Researcher: The site on small ribosomal subunit protein bS6 mixes exposed hydrophobic and aromatic side chains with charged ones, so a binder has to cover a greasy surface while accommodating the charges around it.

The target sequence is: MNEYELTVLIHPDLEANLDAALDKVRALIKDNGGEITKEDNWGKKKLAYQIRREDFAVYVYFEATLPSDAPRKISSTLNITDEVLRYLLVKTDEKTRQALAEQRERSEKMAAEAAEADA

The starting minibinder is: SLRELFRRIFRRFAEAYGEEAAREARENFLEELAQAPEIDLTSVLRPLRIMTLSFPHVDVDVFEETKQMIYDAFQ

The predicted pose of the binder on its target:
Amino acid sequence: MNEYELTVLIHPDLEANLDAALDKVRALIKDNGGEITKEDNWGKKKLAYQIRREDFAVYVYFEATLPSDAPRKISSTLNITDEVLRYLLVKTDEKTRQALAEQRERSEKMAAEAAEADA
Amino acid sequence: SLRELFRRIFRRFAEAYGEEAAREARENFLEELAQAPEIDLTSVLRPLRIMTLSFPHVDVDVFEETKQMIYDAFQ
């Protein structure tokens, strides 16, 4: 199991019913043995180039743990998923992992200090 | 400097996709970056991902090379 980052571009017409499109992506990750650890909707953004005649897309960011054969299988299916205009699937490198871990530790320390002050 | 970092990133994208396309994407990158409360390694990676995905095709090598430029600048 390795950590991965997946950013998907969803067709802008689907913004009002985003969960239906995202359910396909969520199922794809889980069906290939993955576990989603973060999901973040970055909203509708203008594209530098038209993609499939669209000027905008909805950007959704995932962090997940995946077995070693899953990234290739996920990529292959996303390439034929009509709801997804584009995607970027990359393995989380060690420097990114360290930065995220440090950010998480700061957040946990602040939460613990806040809870102690309330006590 | 952050100015020099961003110049290197945009130059690399211009080499891969052409000056006109890179100019449009640069505006989107800076607009997204302006929404971050602090500029650090993790807050620059988000606009980089947004920019990488806004081109006619995704070039993972360009993304990884520009990500490395960010890492080097924040050492």

What kind of evidence do we have?

Modeller: All structures and binding effects here are computed, and none is measured experimentally. Each candidate carries substitutions in the binder and is compared with the working design, the best one so far.

Researcher: What does Ser54→Ala do in helix 3?

Modeller: It is predicted to be neutral. Serine rests against target Leu47 and Ala48, with backbone hydrogen bonds to Ala48 and Tyr49, whereas alanine only grazes Ala48, Tyr49 and Tyr59. The contacts don't explain why that loss is tolerated. Ser54 stays.

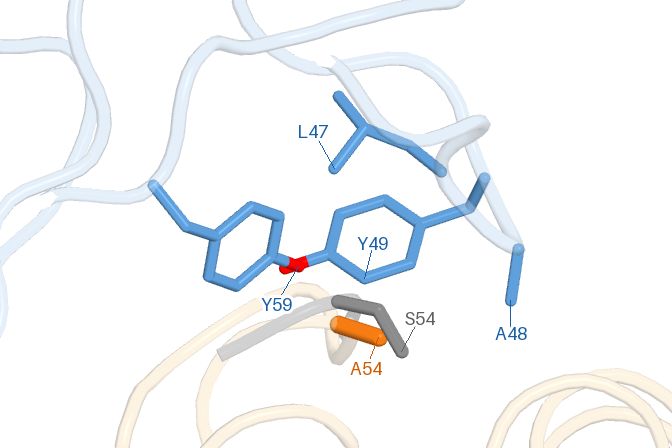
Ser54→Ala, with the old side chain gray, the new one orange, and target Leu47, Ala48, Tyr49 and Tyr59 blue. These views use one predicted model apiece and draw its polar contacts as dashes; the text goes by what most predictions agree on, which may be fewer bonds.

Researcher: And Glu24→Arg in helix 2, together with Ile50→Val in helix 3?

Modeller: The pair is expected to help, and both enter the working design. Position 24 trades a salt bridge with target Lys46 and contact with Ala48 for packing against Tyr49, and arginine often sits well on aromatic rings. The smaller valine still covers target Trp42, Lys45 and Tyr59, though a backbone hydrogen bond to Tyr59 goes. Neither substitution can be credited alone.

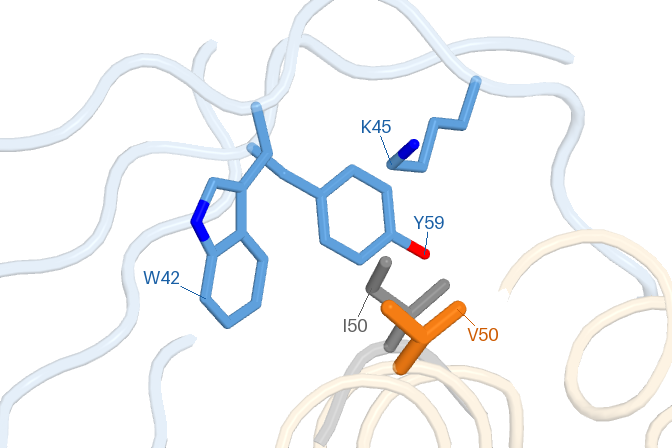
Ile50→Val beside target Trp42, Lys45 and Tyr59.

Researcher: What about Phe55→Leu, in the loop after helix 3?

Modeller: This candidate is predicted to bind more tightly and becomes the working design. Either residue hydrogen-bonds to target Arg86 through its backbone. Elsewhere, binder Val50 regains its bond to target Tyr59, while binder Thr42 and Ser54 pick up target Gln103 and Leu47, respectively. Perhaps the smaller side chain lets helix 3 settle better.

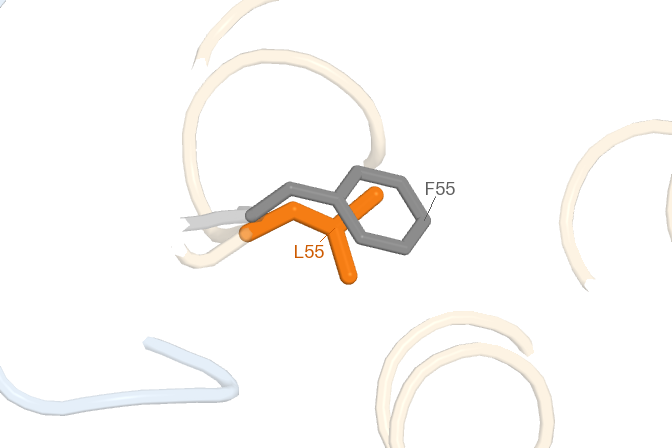
Phe55→Leu, with no target residue near enough to be drawn.

Researcher: How does Glu64→Lys fare in helix 4?

Modeller: No real change is predicted, so Glu64 remains. Lysine removes a negative charge near target Asp93 but only brushes Val90. Losses elsewhere, including the salt bridge from binder Asp40 to target Arg106, may offset that relief.

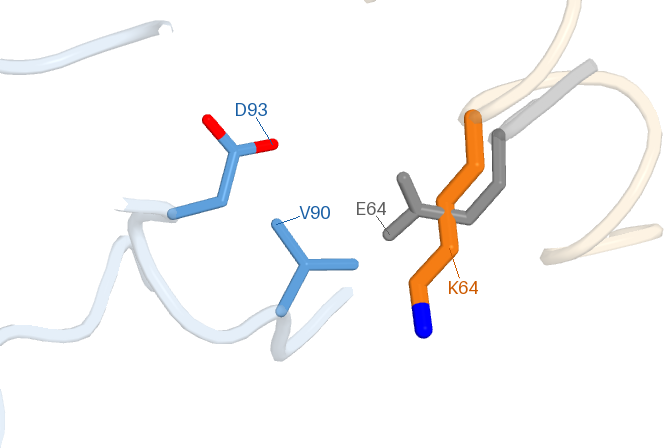
Glu64→Lys near target Val90 and Asp93.

Researcher: Suppose Glu32→Gln in helix 2 comes with Leu53→Tyr in helix 3.

Modeller: That is expected to be a far weaker binder, and neither is kept. Glutamine gives up the salt bridge to target Lys45 and finds no lasting partner. Leucine lies across target Thr7, Leu9, Tyr59, Arg86, Tyr87 and Leu88; tyrosine stops packing against Arg86 and Tyr87, although its backbone bonds to Arg86. A bulky, polar-tipped ring may fit this patch poorly, but the lost charge pair could also be responsible.

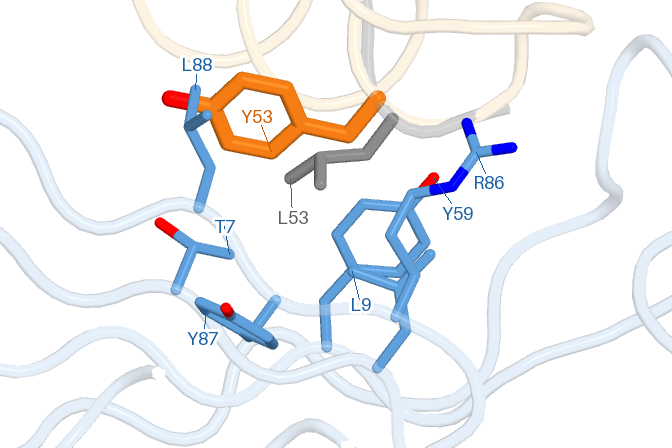
Leu53→Tyr among target Thr7, Leu9, Tyr59, Arg86, Tyr87 and Leu88.

Researcher: What happens with Ala21→Ile in helix 2?

Modeller: The predicted effect is negligible, and alanine stays. Both residues lean on target Tyr49, but isoleucine lacks the backbone hydrogen bond to it, so the extra hydrophobic bulk seems to bring no net gain.

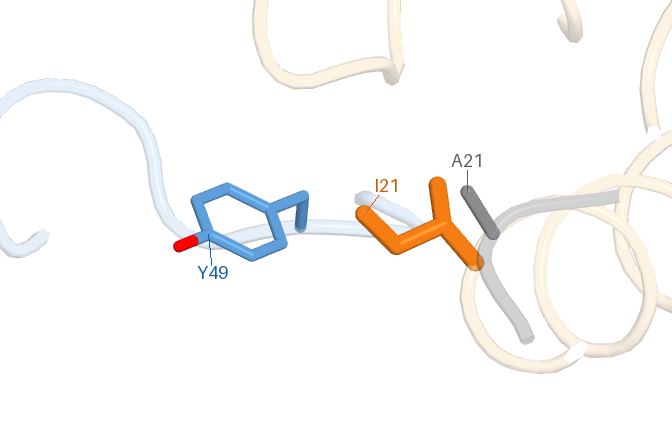
Ala21→Ile beside target Tyr49.

Researcher: And Pro56→Glu, in the loop after helix 3?

Modeller: It is expected neither to help nor to hurt, so proline is retained. Glutamate makes the same contact with target Tyr49 and the same backbone bond to Arg86, suggesting that neither requires the proline ring.

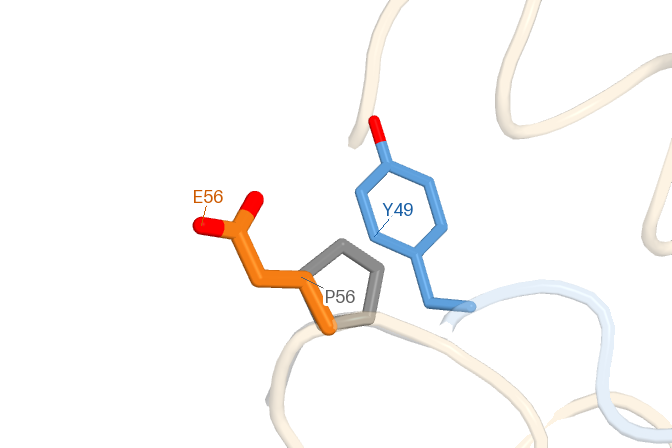
Pro56→Glu next to target Tyr49.

Researcher: What of Glu20→Asp in helix 2?

Modeller: Predicted binding is about the same, and Glu20 stays. The shorter acid turns a glancing contact with target Tyr49 into a hydrogen bond, but binder Asp40 loses its salt bridge to target Arg106, possibly cancelling the gain.

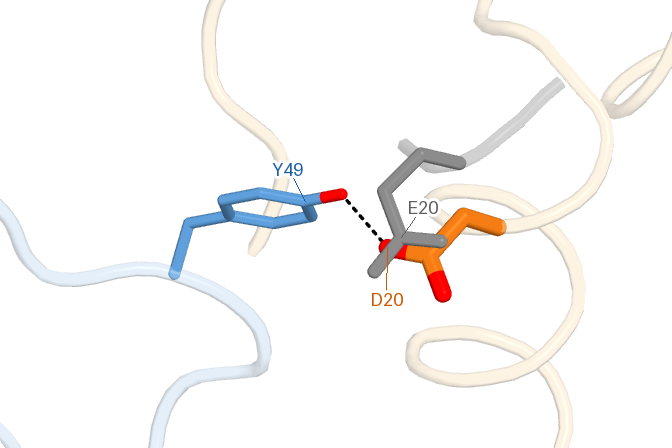
Glu20→Asp with target Tyr49.

Researcher: How about Thr42→Tyr in helix 3?

Modeller: It is predicted to be neutral and is set aside. Threonine touches target Ala99, Leu100 and Gln103 and hydrogen-bonds to Gln103. Tyrosine leaves Ala99 and bonds to target Lys38 instead, apparently an even exchange.

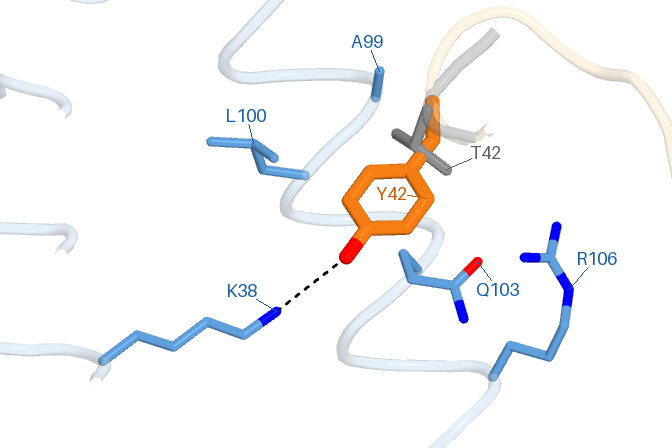
Thr42→Tyr with target Lys38, Ala99, Leu100, Gln103 and Arg106.

Researcher: What does Ala25→Gly do in helix 2?

Modeller: The predicted effect is positive, so glycine joins the working design. Both residues scarcely reach target Ala48, though binder Leu55 now lies against target Tyr49. Glycine usually costs helix stability; removing the methyl might allow closer seating, but the local contacts don't explain the result.

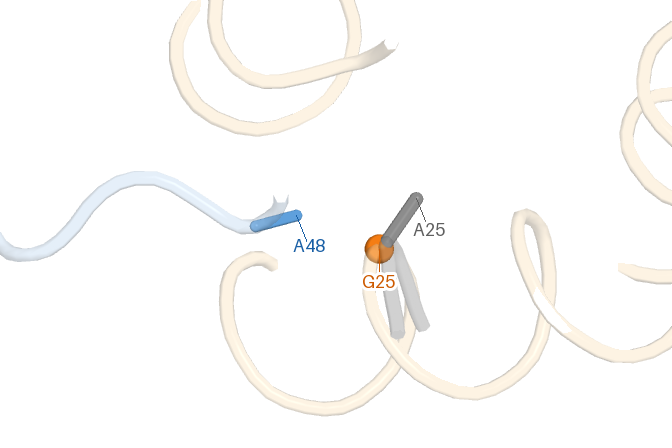
Ala25→Gly near target Ala48.

Researcher: And Tyr71→Val in helix 4?

Modeller: It is predicted to be beneficial and is carried forward. Valine keeps packing against target Lys95 and Thr96 but surrenders tyrosine's hydrogen bonds to Asp93 and Thr96. Binder Gln68 takes over those bonds, and binder Asp72 forms a salt bridge with target Lys95. Removing the large ring plausibly lets these polar neighbours approach.

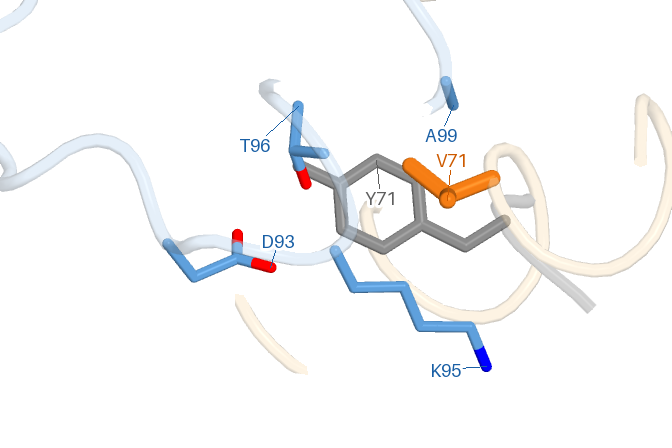
Tyr71→Val with target Asp93, Lys95, Thr96 and Ala99.

Researcher: How does Pro56→Glu behave in this working design?

Modeller: Again no appreciable effect is predicted, and proline stays. Its contacts with target Tyr49 and Arg86 survive the substitution, while binder Ala21 loses its backbone bond to Tyr49, as it also does in the earlier Glu56 candidate.

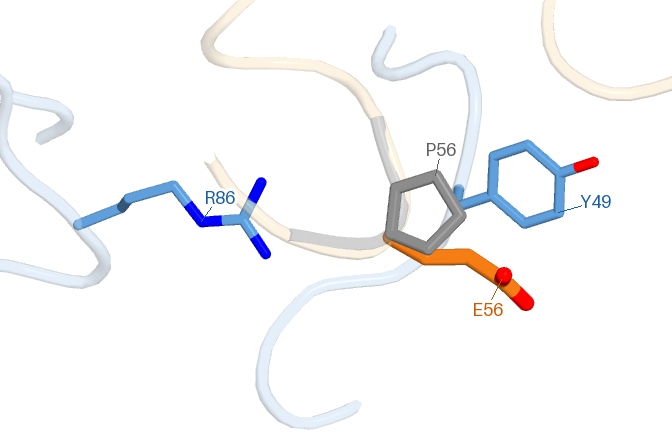
Pro56→Glu beside target Tyr49 and Arg86.

Researcher: What about Asn28→Arg in helix 2?

Modeller: This candidate is expected to bind about equally well, so Asn28 remains. Asparagine hydrogen-bonds to the backbone of target Lys46, whereas the longer arginine lies against Lys46 and Ala48. That packing may compensate for the missing bond.

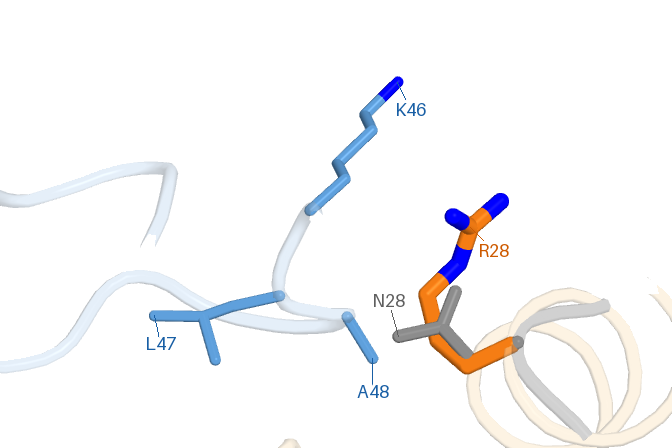
Asn28→Arg with target Lys46, Leu47 and Ala48.

Researcher: And Asp72→Gln in helix 4?

Modeller: The prediction is neutral, and aspartate is retained. Uncharged glutamine loses the salt bridge and only skims target Lys95, which suggests that this charge pair contributes little by itself.

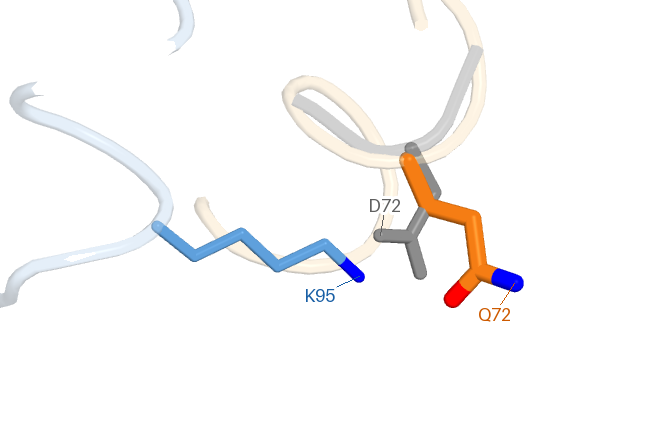
Asp72→Gln near target Lys95.

Researcher: What if Arg24→Lys in helix 2 accompanies Phe74→Leu in helix 4?

Modeller: Together they are expected to make little difference, and neither is adopted. Lysine still rests on target Tyr49 but lacks the hydrogen bond that arginine now makes to the Ala48 backbone. Position 74 hardly reaches target Arg106 with either side chain. Both long, basic residues seem acceptable at 24.

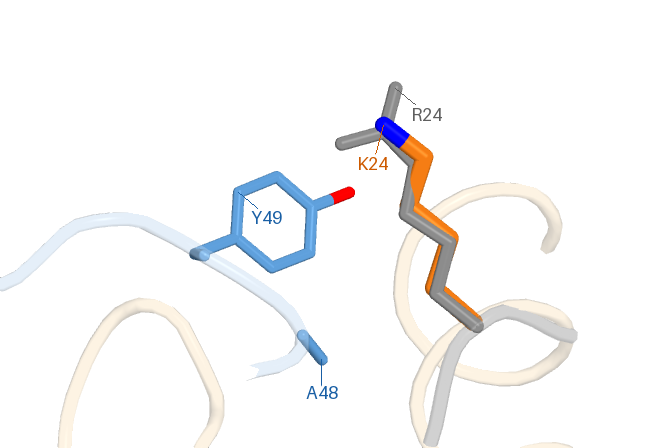
Arg24→Lys beside target Ala48 and Tyr49.

Researcher: And Glu32→Trp in helix 2 with Leu53→Tyr in helix 3?

Modeller: The combination is predicted to be strongly deleterious and is dropped. Tryptophan contacts target Trp42 and Lys45 but cannot form the salt bridge, and tyrosine loses packing against target Tyr59, Arg86 and Tyr87. Both Tyr53 candidates also remove the acid at 32, so the two possible causes cannot be separated.

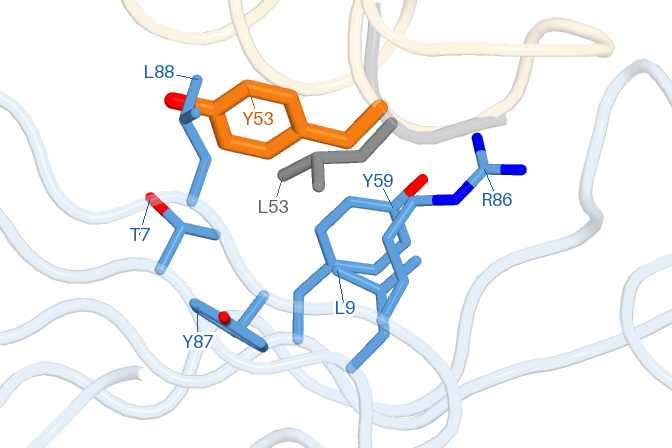
Leu53→Tyr with target Thr7, Leu9, Tyr59, Arg86, Tyr87 and Leu88.

Researcher: Which design comes out best overall?

Modeller: The one carrying Glu24→Arg, Ala25→Gly, Ile50→Val, Phe55→Leu and Tyr71→Val. It is predicted to bind far more tightly than the start, with a confidently modelled interface.

Its sequence is: SLRELFRRIFRRFAEAYGEEAARRGRENFLEELAQAPEIDLTSVLRPLRVMTLSLPHVDVDVFEETKQMIVDAFQ

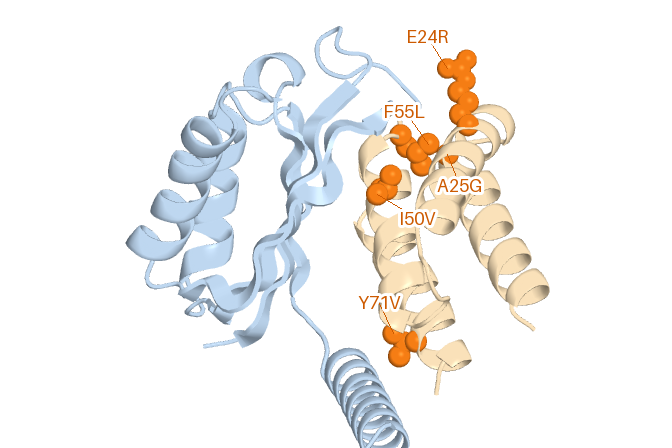
The final complex, with the target pale blue, the binder pale orange and side chains that differ from the start as orange spheres.

Researcher: So what does this target want from a binder?

Modeller: The predictions favor designs with aliphatic side chains on the target's strands: binder Leu53 on the patch around Leu9, Tyr59 and Leu88, Val50 against Trp42 and Tyr59. Binder Phe63 adds aromatic cover over target Leu88 and Val90. Complementary charges surround them, with binder Glu32 pairing with target Lys45, Arg49 with Glu5, and Lys67 with Glu5 and Asp93, although positions 49, 63 and 67 are never varied.

Near target Ala48 and Tyr49, the favored arrangement has a long basic residue at binder position 24, glycine at 25 and leucine at 55. Against target Lys95 and Thr96, it has a compact hydrophobic residue at 71, with binder Gln68 supplying hydrogen bonds. Exchanging individual polar contacts at positions 20, 28, 42 or 72 changes predicted binding little. What the predictions most clearly disfavor is putting tyrosine at 53 while removing the acid at 32.